# Side-chain choices in a minibinder for cytochrome c oxidase subunit VIb

A tryptophan stands out on one helix of the target, a eukaryotic cytochrome c oxidase subunit VIb. Other aromatic residues and arginines surround it, and farther along the site come lysines, methionines and leucines.

Target sequence: MGWFSPSDDKTATKPTSADSIAPNRSQRVRCWEARDALFKCLDANSIIDSMKDKDLVTEKCGKEDVEFRKKCVASWVDYFKKRRVMEYKKEQMLKGLAKEGAVKMDVPLPPPKA

Starting binder, 94 residues: QKLSPRQLKLAYLWFLKQAAKTLASVLRKASPSNAKLAIKKKTKYMELYNEASNNPNMVVTEEQLEQAEQSFEEFDEIVMDIEEEAEEQEAQQQ

The binder's third helix lies across that tryptophan, target W76, while its first helix meets the stretch around target K90 and M93. Every structure here is a computed model of the two proteins together, and every outcome is a prediction drawn from those models, not a measurement. Each round is compared with the working design, the best variant so far.

## Round 1: Position 3

The first replacement is L to V at position 3, in a binder loop where leucine only grazes target L94. It is predicted to be harmless but brings no gain, so leucine stays. Valine rests against L94 and the binder shifts, apparently to no net advantage.

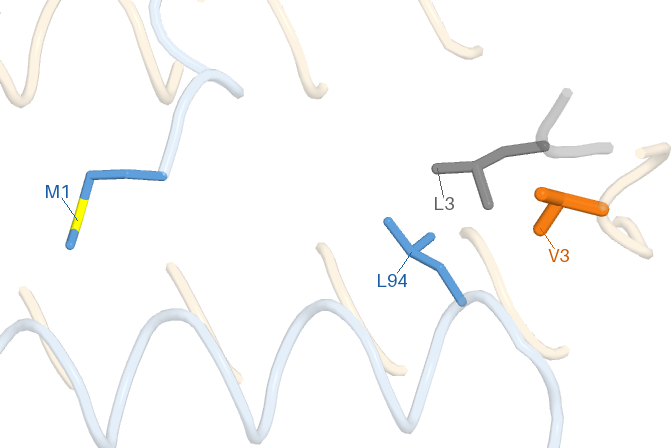
L to V at position 3 near target M1 and L94, with the old side chain gray, the new one orange and target residues blue. Throughout, dashed lines are the polar contacts of just the one model drawn; the text goes by what most predictions agree on, which may be fewer bonds.

## Round 2: Position 15

In the first helix, F to D at position 15 replaces a ring that has no lasting contact with the target. Computed binding goes up, and D15 joins the working design.

The binder repositions, and the aspartate forms a salt bridge with target K90. That attraction probably outweighs repulsion from nearby target E87.

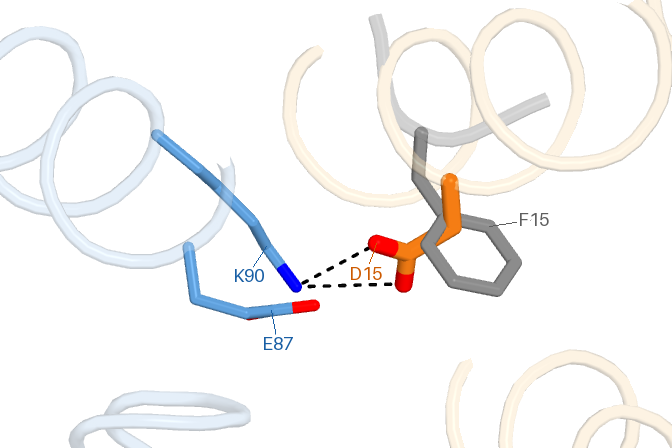
F to D at position 15, with target E87 and K90.

## Round 3: Position 72

The replacement F to Q at position 72 alters a third-helix residue that just brushes target R83. It is expected to help and is carried forward. Glutamine makes a hydrogen bond to target E87, suggesting that an amide suits this charged patch better than a nonpolar ring.

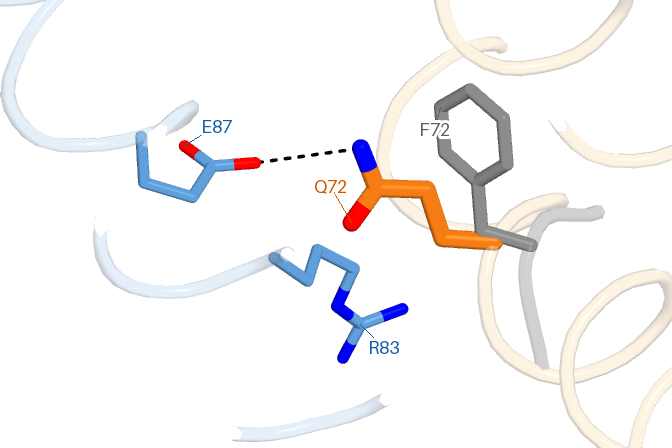
F to Q at position 72, with target R83 and E87.

## Round 4: Position 7

Binder Q7, in the first helix, lies against target L94 and L97 and hydrogen-bonds to the L94 backbone. With Q to I at position 7, the variant scores below the working design and is dropped.

Isoleucine contacts target L97 and A98, but its side chain cannot donate a hydrogen bond. Losing the hold on L94 is the likely cost.

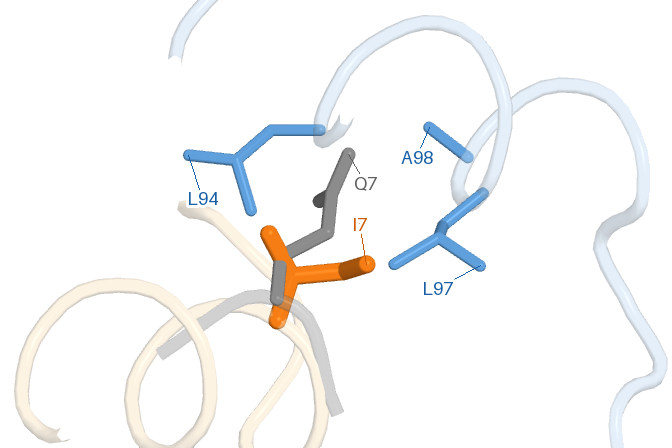
Q to I at position 7, with target L94, L97 and A98.

## Round 5: Positions 81 and 84

This round combines D to P at position 81 with E to Q at position 84. Both third-helix acids form salt bridges with target R28, and E84 also leans on target W76. Computed binding holds roughly level, and neither replacement is kept.

Proline hardly reaches R28, while glutamine sits against target V73 and W76. Binder E77 now pairs with R28, which may offset the lost bridges.

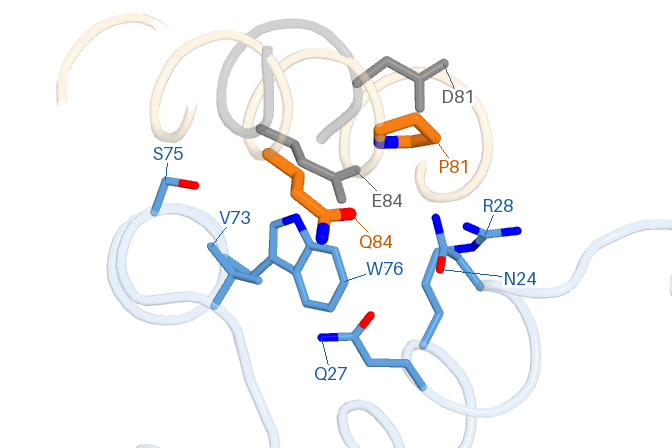
D to P at position 81 and E to Q at position 84, with target residues including R28, V73 and W76.

## Round 6: Positions 14 and 76

Here W to L at position 14 accompanies D to V at position 76. Binder W14, in the first helix, spans target M86, K89, K90 and M93. Binder D76, in the third, touches and hydrogen-bonds to target Y79 and forms a salt bridge with R83. The pair is predicted to be very harmful and is discarded.

Leucine reaches only K90 and M93, valine keeps only nonpolar contact with Y79, and the binder moves. Reduced coverage and lost polar bonds could both matter, but their shares cannot be separated.

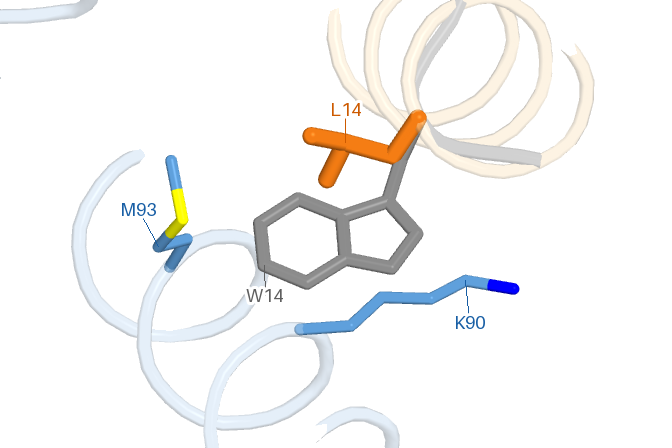
W to L at position 14, with target K90 and M93 and the old binder overlaid on the new pose.

## Round 7: Position 80

Binder M80, in the third helix, nestles among target R28, W32, W76 and F80, with a backbone hydrogen bond to W76. After M to W at position 80, computed binding goes down sharply, so methionine stays.

Tryptophan contacts target R28, C31 and W76 but loses W32, F80 and the hydrogen bond. Binder E84 and E87 also lose contacts. The rigid ring probably cannot fit where flexible methionine does.

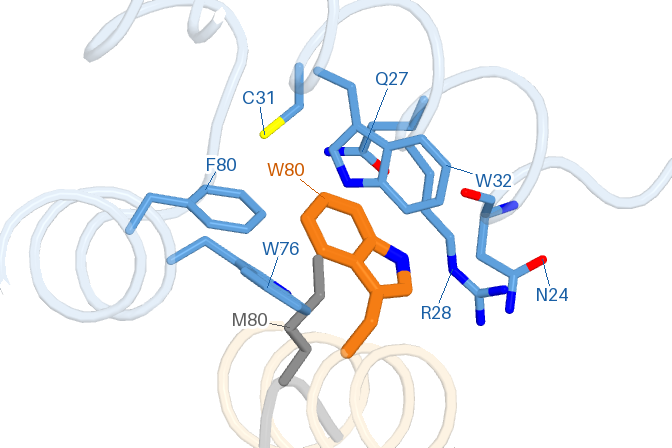
M to W at position 80, with target residues including R28, C31, W32, W76 and F80.

## Round 8: Position 81

The replacement D to W at position 81 exchanges an acid paired with target R28 for a large ring. It is expected to hurt badly and is not kept.

Tryptophan lies against R28 without a salt bridge, and the binder shifts. Because losing this acid is tolerated in round 5, the likely problem is added bulk, the lack of a substitute bridge from binder E77, or both.

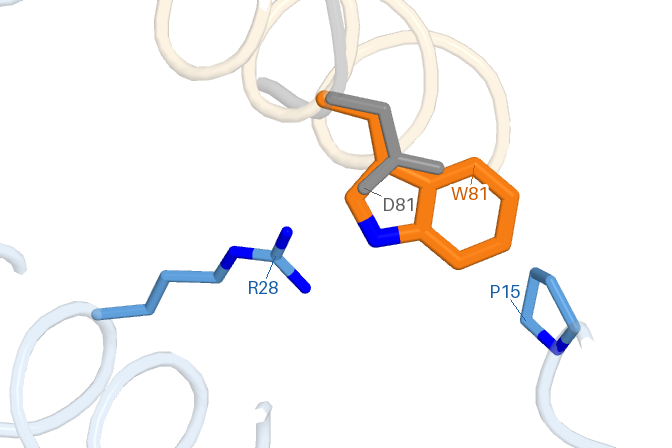
D to W at position 81, with target P15 and R28 and the old binder overlaid on the new pose.

## Round 9: Position 75

In the third helix, F to V at position 75 shrinks a side chain that skims target Y79 and R83. The variant scores above the working design and takes its place.

Valine itself makes only glancing contact with Y79, but neighboring binder D76 now reaches target F80. The benefit may be indirect, with less bulk letting the helix settle.

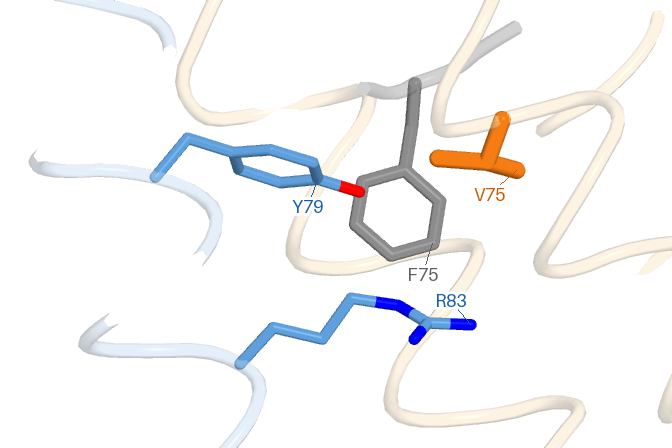
F to V at position 75, with target Y79 and R83.

## Round 10: Positions 74 and 77

Two third-helix acids change: E to Y at position 74, which has no stable target partner, and E to R at position 77, which rests on target W32. The combination is predicted to be harmless without helping, and the working design stands.

Tyrosine finds no partner either, and arginine leaves W32 to graze target R28. The binder shifts and its D76 loses target F80, with little apparent cost.

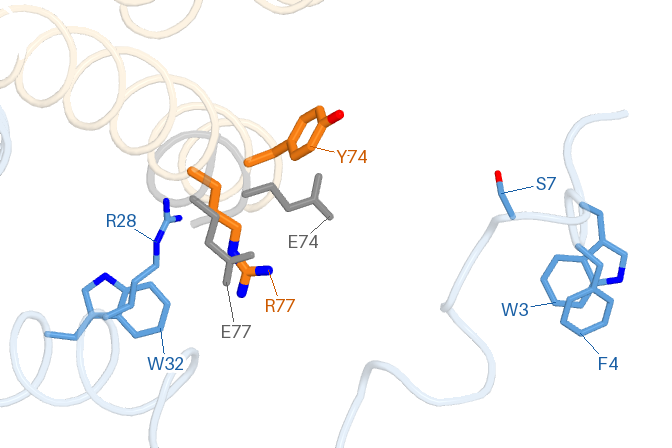
E to Y at position 74 and E to R at position 77, with target W3, F4, S7, R28 and W32.

## Round 11: Positions 11 and 76

This round pairs A to Q at position 11 with D to I at position 76. Binder A11, in the first helix, sits against target L94. Binder D76 contacts target Y79, F80 and R83, hydrogen-bonding to the tyrosine and pairing with the arginine. Computed binding goes down steeply, and both replacements are dropped.

In a shifted complex, glutamine only brushes target K90 and L94. Isoleucine contacts target W32, W76, Y79 and F80 but makes no polar bonds. As in round 6, this points to a need for the aspartate, though neither round isolates it.

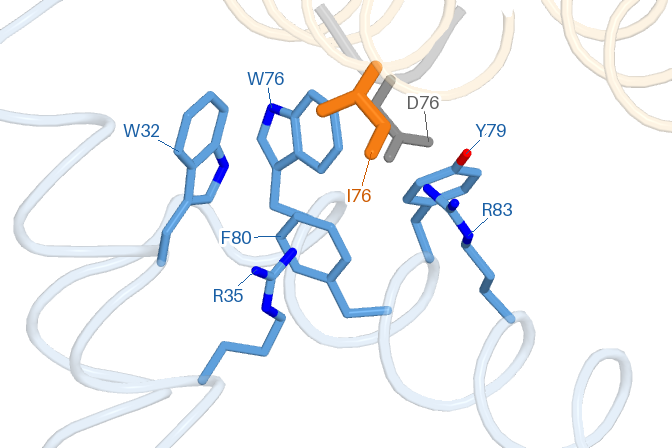
D to I at position 76, with target residues including W32, W76, Y79, F80 and R83.

## Round 12: Position 6

Binder R6, in the first helix, hydrogen-bonds to the backbone of target V107 and touches L109. With R to W at position 6, the variant scores about level, so arginine remains. Tryptophan gives up those contacts and just skims target L97 and M105, which suggests that the lost contacts contribute little.

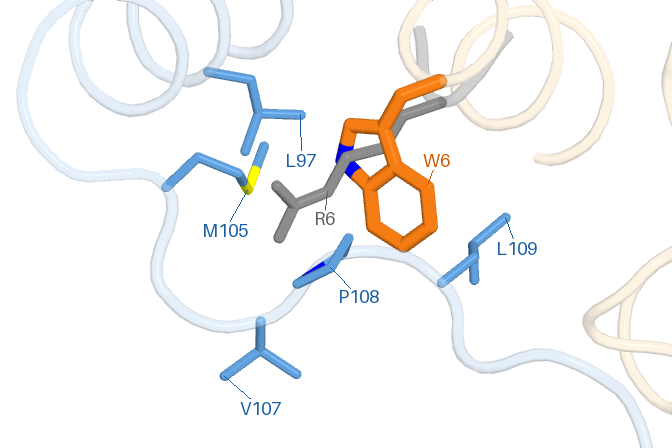
R to W at position 6, with target residues including L97, M105, V107 and L109.

## Round 13: Position 17

The replacement K to Q at position 17 removes a first-helix charge that has no consistent target contact in the working design. Computed binding is essentially unchanged, and lysine is retained. The binder moves and glutamine grazes target P108, probably too lightly to matter.

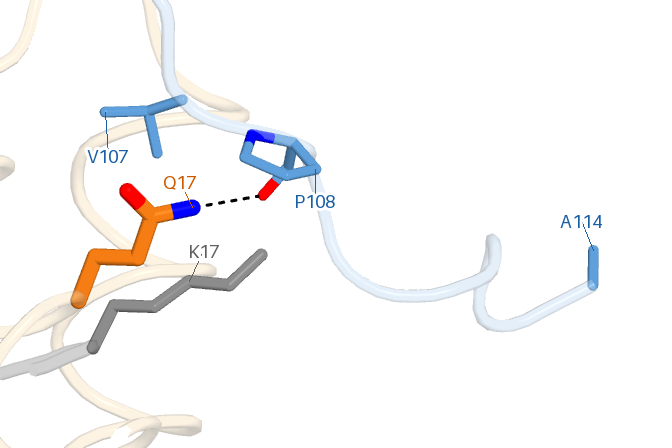
K to Q at position 17, with target V107, P108 and A114.

## Round 14: Position 74

Binder E74 still lacks a regular partner on the target. The replacement E to W at position 74 is predicted to be neither helpful nor harmful and is set aside. Even this large ring, in a shifted complex, scarcely reaches target F4, so the position seems peripheral.

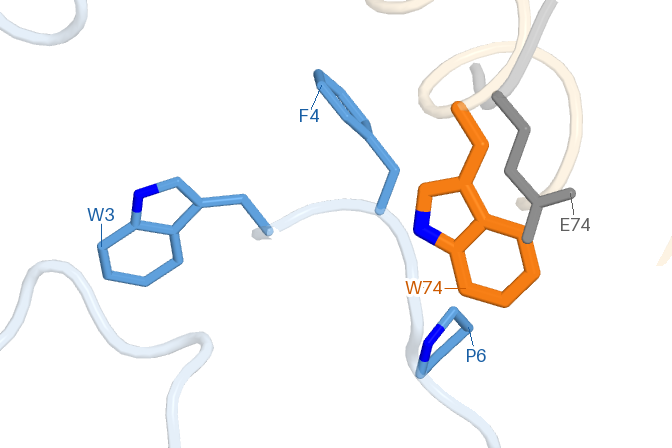
E to W at position 74, with target W3, F4 and P6.

## Round 15: Positions 10 and 74

Here L to E at position 10 comes with E to R at position 74. Binder L10, in the first helix, lies on target M93 and L97, while E74 remains unengaged. The pair is predicted to be helpful, and both enter the working design.

Glutamate keeps leucine's contacts, and R74 has no stable partner. Binder R6 now touches L97 and forms a salt bridge with target E100, while binder E77 leaves target W32. The new R6 contacts may explain the gain, but neither replacement can be credited alone.

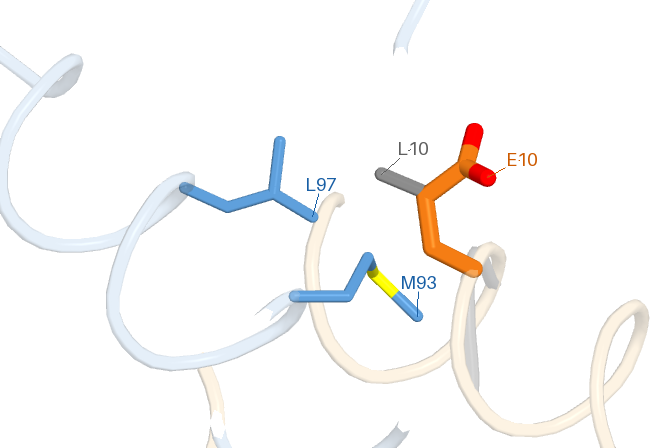
L to E at position 10, with target M93 and L97 and the old binder overlaid on the new pose.

## Round 16: Position 75

The replacement V to Y at position 75 puts a ring where valine lightly touches target Y79. It is expected to hurt, so valine stays.

Tyrosine engages Y79 no more closely, and binder D76 loses its packing against target F80 and R83. Together with round 9, this suggests that aromatic bulk here keeps D76 from seating well.

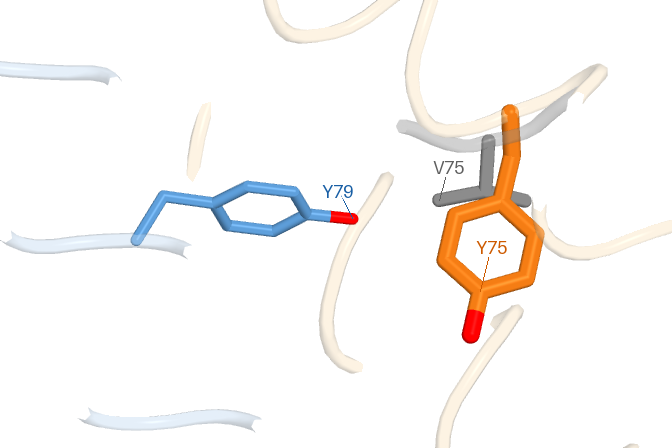
V to Y at position 75, with target Y79 and the old binder overlaid on the new pose.

## The best design of the series

Final sequence: QKLSPRQLKEAYLWDLKQAAKTLASVLRKASPSNAKLAIKKKTKYMELYNEASNNPNMVVTEEQLEQAEQSQERVDEIVMDIEEEAEEQEAQQQ

This binder differs from the start by carrying E10, D15, Q72, R74 and V75. It scores far above the starting design, and its interface is predicted with confidence.

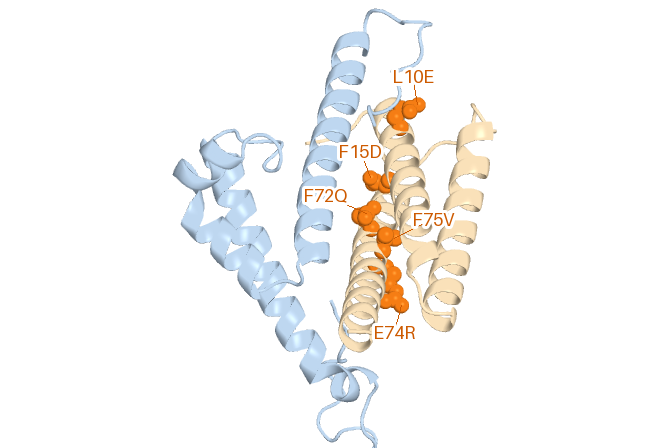
The final complex, with the target pale blue, the binder pale orange and side chains that differ from the start as orange spheres.

## What this target wants from a binder

On the binder's third helix, the predictions favor flexible methionine at position 80 among the target's aromatic rings and, with less direct support, aspartate at 76 for target Y79 and R83. They also favor compact valine at 75, polar glutamine at 72, and an acid within reach of target R28, supplied here by positions 81 and 84. In the final model Q72 rests on R83, so its earlier hydrogen bond may not be its whole contribution.

On the first helix, the favored design has glutamine at 7 for the backbone of target L94, an acid at 15 for target K90, and a broad tryptophan at 14 covering the surface from target M86 to M93.

The predictions argue against aromatic rings at binder positions 15, 72, 75, 80 and 81, and against trading the polar bonds at 7 or 76 for purely nonpolar contact.